Designing a minibinder against a Bacteroidales four helix bundle protein

The binder covers two helices and their connecting loop on the target, a four helix bundle protein from Bacteroidales. This surface mixes nonpolar side chains with polar and charged ones.

Target sequence: MANGAATAGAYKSVYRLIQQMVGLSDNVPVKYRRWLWEKTLDAATDLIALIVYAWDEQNVAHKVVYIDRALTKFTVLNTYMRLCNEARVLPLQKQTSLSELMADISGQLGSWRKATAERAKKGV

Starting binder, 80 residues: MLDEVVDALIEFLREELGLEDLEELAEEMKEAMKDVDPEDKEEARRKLLRLVFAYMYFTGVYNKEKMKEIEEFLKKALNQ

The predicted pose of the binder on its target:
């Protein structure tokens, strides 16, 4: 129950983030589209893949490792998002939903990591 | 007018919360608020809070206490 609820939230939030980014691609200036924006999308798609790997992993200690990799990829994604903001790839108005989803993902991954680490500590 | 509320908010962010380099934020907020009915105080407050959150999140200065102060400021500035 606990790992299922946290996993479902993070997966859904990243899925929605990717959907919104794809929908915003036409608003990205051409000079950033095949560089900075594509790198940012790649980080988001790598993140959702790591979430799926962590979800599918049955060994709790290995699951923590995958969640830690997901947290690292989230940091890379967040760094790219900040670079996009600094470069004015999108006006701030177009970034409001993205910032809210990023905050949600951060909290959901953190909660999931905490719960999973507690399970590993108890040997379950 | 919402431009005046934006200007007051920017001054609050600068003077009371110590945030810097707010000129671009001010212009973006005014542009984003052009389509908001000045009499729709709840929508104005909600949209301004979302814009400030995005700014603070992506510039790395987000703080829960600062966001609470901003929310209280906007209630007063919008007569709520």
């Amino acid at each position: 129950m606990a790992n299922g609820a946290a996993t479902a939230g993070a997966y859904k939030s990243v899925y929605r983030l990717i959907q919104q980014m794809v929908g915003l691609s036409d608003n990205v200036p051409v000079k950033y589209r095949r560089w900075l924006w594509e790198k940012t999308l790649d980080a988001a798609t790598d993140l959702i893949a790591l979430i799926v790997y962590a979800w599918d992993e049955q060994n709790v200690a290995h699951k923590v490792v995958y969640i830690d990799r997901a947290l690292t990829k989230f940091t890379v994604l967040n760094t790219y998002m900040r670079l996009c903001n600094e470069a004015r790839v999108l006006p701030l108005q177009k970034q409001t939903s993205l910032s809210e989803l990023m905050a949600d993902i951060s909290g959901q991954l953190g909660s999931w990591r905490k719960a999973t680490a507690e399970r590993a500590k108890k040997g379950v | 007018m919402l431009d005046e509320v934006v200007d007051a908010l920017i001054e609050f962010l600068r003077e009371e919360l110590g945030l810097e380099d707010l000129e671009e934020l001010a212009e973006e907020m005014k542009e984003a608020m052009k389509d908001v009915d000045p009499e729709d105080k709840e929508e104005a407050r909600r949209k301004l809070l979302r814009l400030v959150f995005a700014y603070m999140y992506f510039t790395g200065v987000y703080n829960k206490e600062k966001m609470k102060e901003i929310e209280e400021f906007l209630k007063k500035a919008l007569n709520q």

All structures here are computed, and so is every verdict on whether a mutation helps, harms or preserves binding; nothing is measured.

At the start, the binder's third helix lays Arg50, Leu51, Phe53, Ala54, Tyr57 and Phe58 against the target, while its second helix reaches target Arg88, Leu92 and Gln93. Each variant is built on and compared with the reference, the best design so far.

What does L25K+K47T+Y57L do?

Result: A large predicted loss, so the starting design remains the reference. Binder Tyr57 hydrogen-bonds to target Asn78 and rests against Ser99, Met102 and Ala103, whereas leucine reaches only Ser99. Binder Thr47 gives up the lysine's contact with target Gln93, and position 25 stays marginal. Losing the broad aromatic ring is a likely cause, though the mutations are not tested separately.

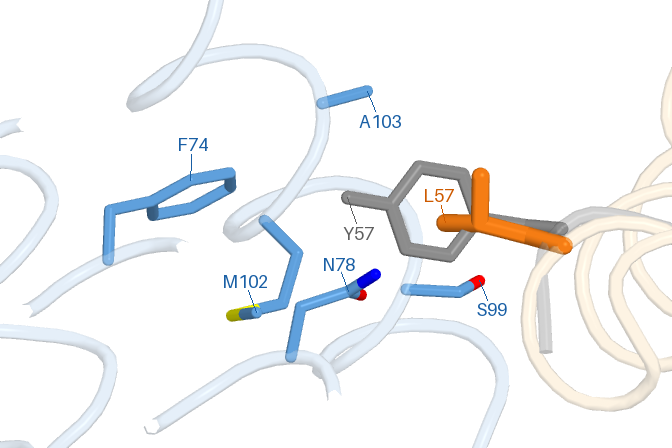
Y57L, with the old side chain in gray, the new one in orange, and target Phe74, Asn78, Ser99, Met102 and Ala103 in blue. Each close-up shows one of several predicted models, with close polar atoms joined by dashes; the discussion ignores those that don't recur across predictions.

How does E15D+E24W+L51M fare?

Result: It brings a predicted gain and becomes the reference. Binder Glu24 trades a salt bridge with target Arg88 for a tryptophan lying against both Arg88 and Leu92. Binder Met51 keeps the leucine's contacts with target Leu92 and Gln93 but not Thr96, and Asp15 has no lasting partner. The gain may come from tryptophan's flat ring, which suits both arginine and leucine.

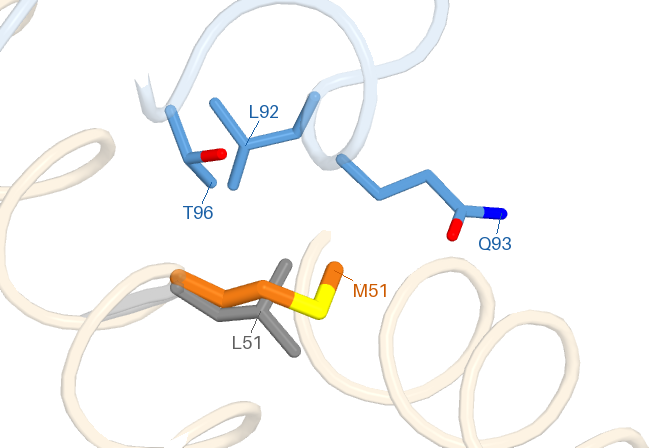
L51M beside target Leu92, Gln93 and Thr96.

What happens with W24R+M51S+Y55I?

Result: The predicted loss is large, and the variant is dropped. Binder Arg24 loses the tryptophan's hold on target Arg88 and Leu92, perhaps repelled by Arg88. Binder Ser51 still meets target Leu92 and hydrogen-bonds to Gln93, but offers much less nonpolar surface than methionine. Binder Ile55 engages target Leu92, which the tyrosine only grazes, yet this does not rescue the combination.

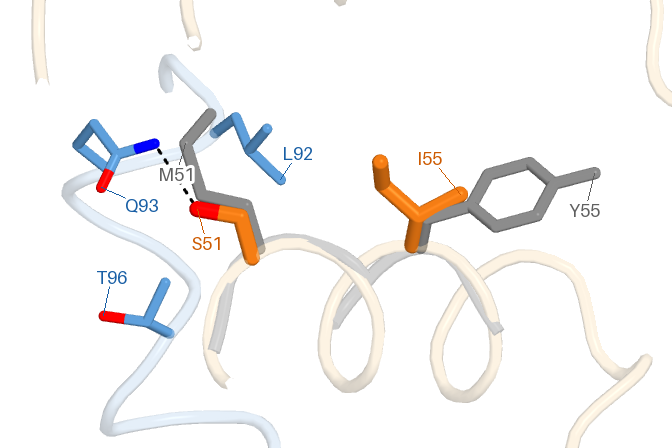
M51S+Y55I with target Leu92, Gln93 and Thr96.

What is the effect of A26R+E39N?

Result: A predicted gain, and both mutations carry forward. Neither position contacts the target consistently, before or after. Elsewhere, binder Glu28 settles against target Leu92 while binder Ala32 eases away from target Gln93. These small shifts do not clearly explain the gain.

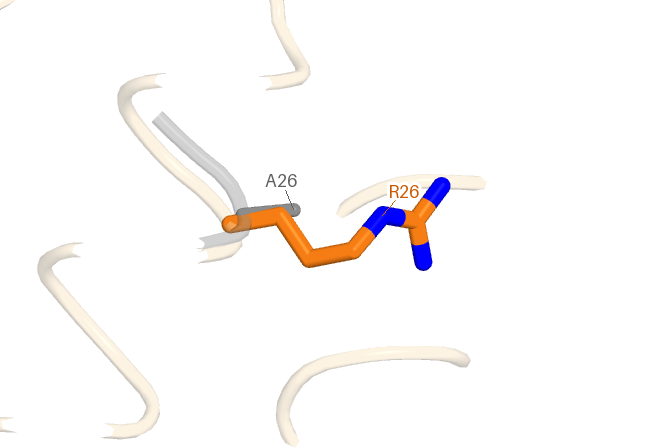
A26R, with no target residue close enough to be drawn.

How does E28R+F53D+F58I compare?

Result: The reference stands after a large predicted loss, with no reliable placement for the variant. In the reference, binder Glu28 hydrogen-bonds to the backbone of target Leu92. Binder Phe53 covers target Ser99, Glu100 and Ala103, and binder Phe58 sits among target Met81, Arg82, Asn85, Gln95 and Ser99. The mutations remove a hydrogen-bond acceptor and two rings, and probably bring a negative charge near target Glu100.

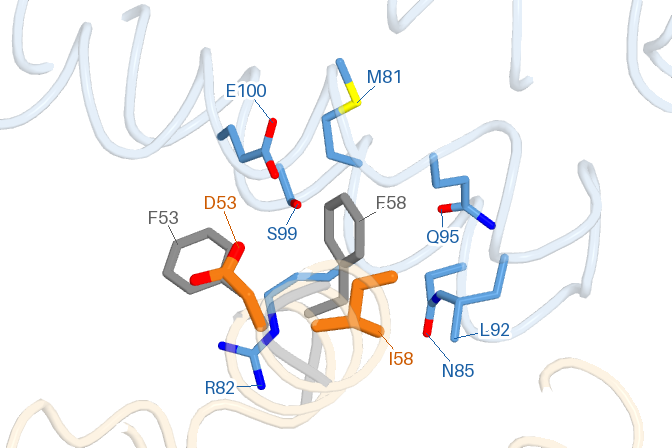
F53D+F58I laid onto the reference pose, near target Met81, Arg82, Asn85, Ser99 and Glu100.

What about M29L+A32V?

Result: Predicted binding is essentially unchanged, and the reference is kept. Binder Val32 makes fuller contact with target Gln93 than alanine does, while position 29 stays out of the interface. Packing grows at target Leu92, Thr96 and Leu98, but binder Tyr57 lets go of target Asn78, so the changes may cancel.

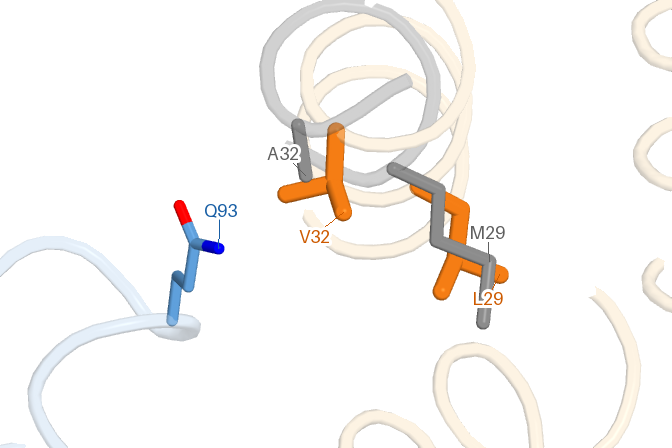
M29L+A32V, shown with target Gln93.

Where does K30H+K47I+V61S leave the design?

Result: About level in predicted binding, so none of these is adopted. Binder positions 30 and 61 form no lasting contact either way, and Ile47 only brushes target Gln93, as the lysine does. An undisturbed interface fits this outcome.

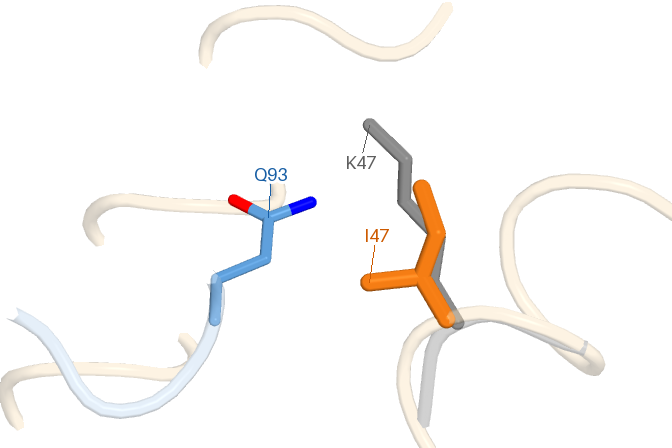
K47I near target Gln93.

What comes of E28S+Y57G+F58E?

Result: A large predicted loss rules it out, and no convincing complex emerges. Glycine removes the binder ring that spans target Asn78, Ser99, Met102 and Ala103, and may loosen the helix. Binder Glu58 would put a charge beside nonpolar target Met81, while binder Ser28 is probably too short to reach the target's Leu92 backbone. Any of these could contribute.

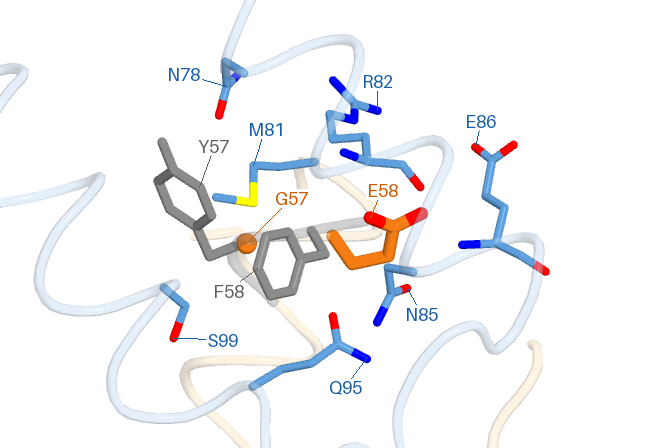
Y57G+F58E overlaid on the reference pose, with target Asn78, Met81, Arg82, Asn85, Glu86 and Ser99.

How does A32V+V52S perform?

Result: It gives a predicted loss and is set aside. Binder Val32 again rests on target Gln93, and position 52 has no regular target contact as valine or serine. Since A32V is tolerated alongside M29L, suspicion falls on V52S, which may weaken the binder's own packing behind its third helix.

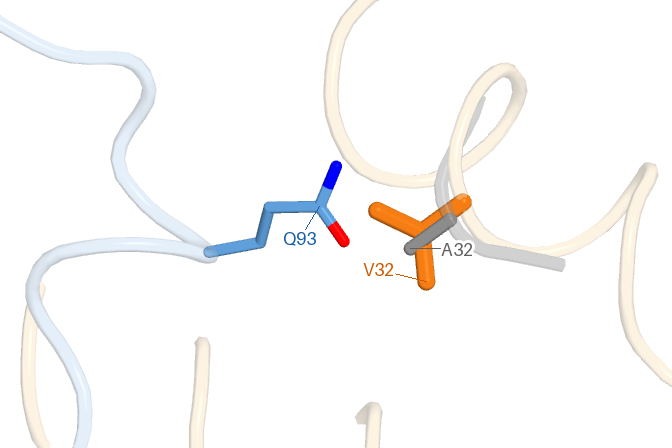
A32V next to target Gln93.

What follows from R50L+A54M?

Result: The variant is discarded with a large predicted loss and an uncertain binding position. In the reference, binder Arg50 lies on target Thr96 and forms a salt bridge with Glu100, which leucine cannot make. Binder Ala54 fits against target Leu92 and Thr96, where a long methionine may push the helices apart.

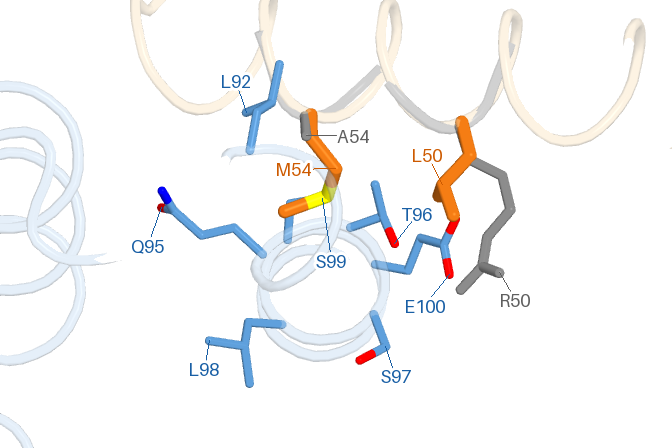
R50L+A54M placed on the reference pose, facing target Leu92, Thr96, Ser97 and Glu100.

And A54I+G60E?

Result: Another large predicted loss, with no dependable bound structure, leaves the reference in place. Branched isoleucine may crowd target Leu92 and Thr96, which would fit the methionine variant and suggest that binder position 54 needs to be small. However, binder Gly60, which only skims target Arg82, may give its loop a shape that glutamate cannot easily adopt.

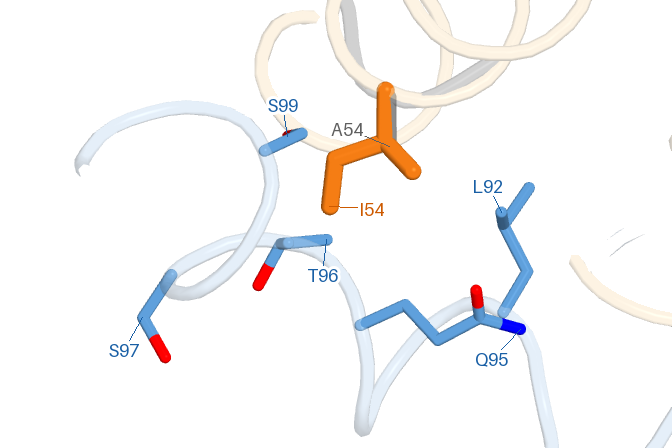
A54I superimposed on the reference pose, by target Leu92, Gln95, Thr96 and Ser99.

What does L19P+Y55I+E71K change?

Result: A predicted gain makes this the new reference. Binder Ile55 turns the tyrosine's glancing contact with target Leu92 into nonpolar packing, while positions 19 and 71 stay off the interface. Binder Asp21 gains a salt bridge with target Arg88, and binder Phe58 reaches target Leu98 and Met102. Meanwhile, binder Ala54 and Tyr57 release target Leu92 and Asn78, respectively. Y55I also appears in an earlier losing variant, so its companion mutations probably matter, and its own share is unknown.

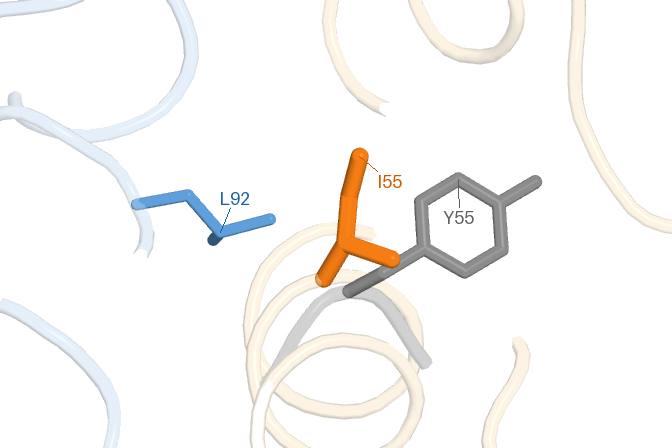
Y55I beside target Leu92.

How does E28P+A32R+F53L turn out?

Result: With a large predicted loss and no trustworthy docking, it is not retained. Binder Pro28 cannot reproduce the glutamate's hydrogen bond to the target's Leu92 backbone and may bend the second helix. Binder Arg32 adds bulk where alanine just reaches target Gln93, and binder Leu53 probably covers target Ser99, Glu100 and Ala103 less well than a ring.

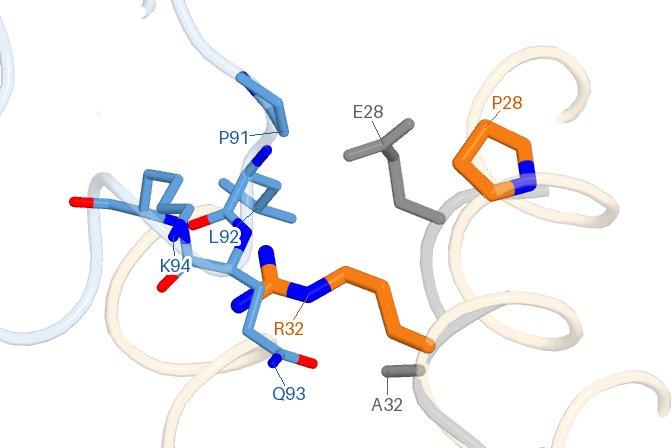
E28P+A32R laid onto the reference pose, with target Pro91, Leu92, Gln93 and Lys94.

What is the outcome of F53W+Y57L+F58Y?

Result: A large loss is predicted, the variant cannot be placed with confidence, and the reference holds. All three original binder rings surround target Ser99 and together cover Met102 and Ala103. Enlarging two and replacing the third with leucine may spoil their joint fit. Both variants containing Y57L fare badly, though neither isolates it.

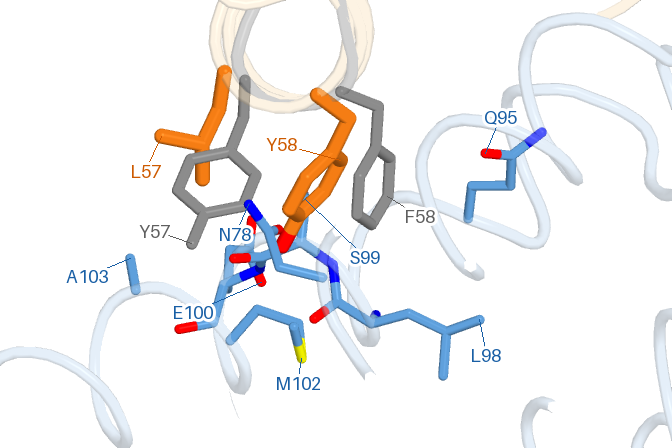
Y57L+F58Y on the reference pose, near target Asn78, Leu98, Ser99, Met102 and Ala103.

How does the design respond to E20T+E28Q+F58Y?

Result: It shows a predicted loss, so the mutations are left behind. Binder Gln28 keeps the backbone hydrogen bond to target Leu92 but loses Pro91, and binder position 20 remains peripheral. Binder Tyr58 hydrogen-bonds to the target's Ser99 backbone while exchanging Leu98 and Met102 for Arg82 and Gln95. Binder Tyr57 also regains its bond to target Asn78. The added hydrogen bonds apparently do not repay the lost nonpolar packing.

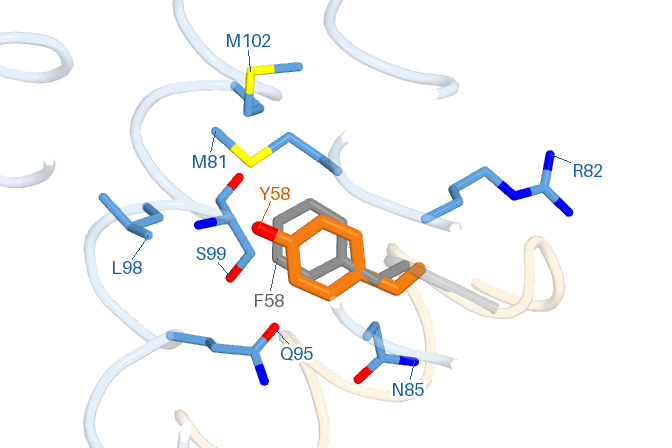
F58Y among target Met81, Arg82, Asn85, Gln95, Leu98, Ser99 and Met102.

What happens with K47L+F53E+I55K?

Result: The reference is retained after a predicted loss. Binder Glu53 gives up the ring's contacts and sits near the like charge of target Glu100, a plausible penalty. Binder Asp21 also loses its salt bridge with target Arg88. Binder Lys55 still meets target Leu92 and hydrogen-bonds to Asn85, and binder Leu47 closes on target Gln93, but these additions seem insufficient.

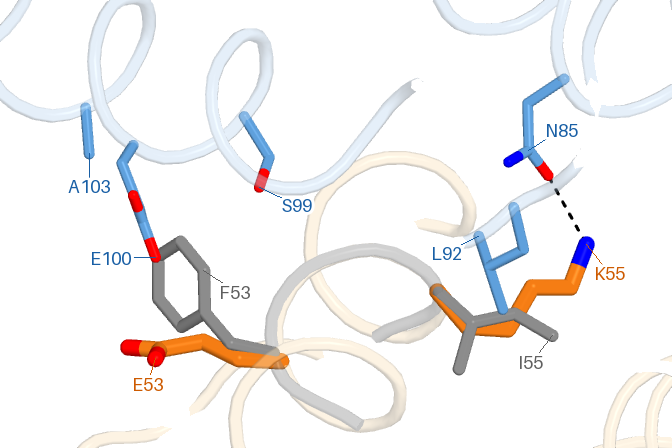
F53E+I55K with target Asn85, Leu92, Ser99, Glu100 and Ala103.

The best design overall carries E15D+L19P+E24W+A26R+E39N+L51M+Y55I+E71K. It shows a large predicted gain over the start, and its interface is modelled with confidence.

Final sequence: MLDEVVDALIEFLRDELGPEDLEWLREEMKEAMKDVDPNDKEEARRKLLRMVFAIMYFTGVYNKEKMKEIKEFLKKALNQ

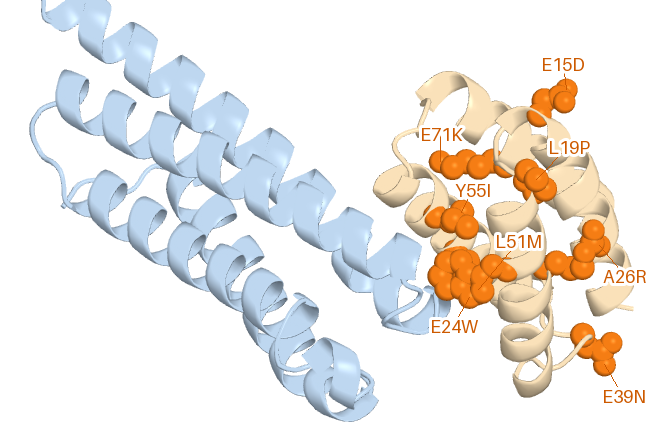
The whole final complex, with the target in pale blue, the binder in pale orange and the side chains that differ from the start as orange spheres.

What does this target want from a binder? The predictions favor aromatic binder residues Phe53, Tyr57 and Phe58 around target Ser99, with the last reaching nonpolar Met81, Leu98 and Met102. They also favor surrounding target Leu92 with nonpolar binder side chains, here Trp24, Met51 and Ile55. Polar support comes from binder Glu28 accepting a hydrogen bond from the target's Leu92 backbone, and from binder Arg50 and Asp21 pairing with target Glu100 and Arg88, respectively.

Because the mutations come in groups, each preference is an inference. On that basis, the predictions argue against bulk at binder position 54, negative charge at 53 or 58, tyrosine at 58, proline at 28, serine at 52, and removing any of the three rings.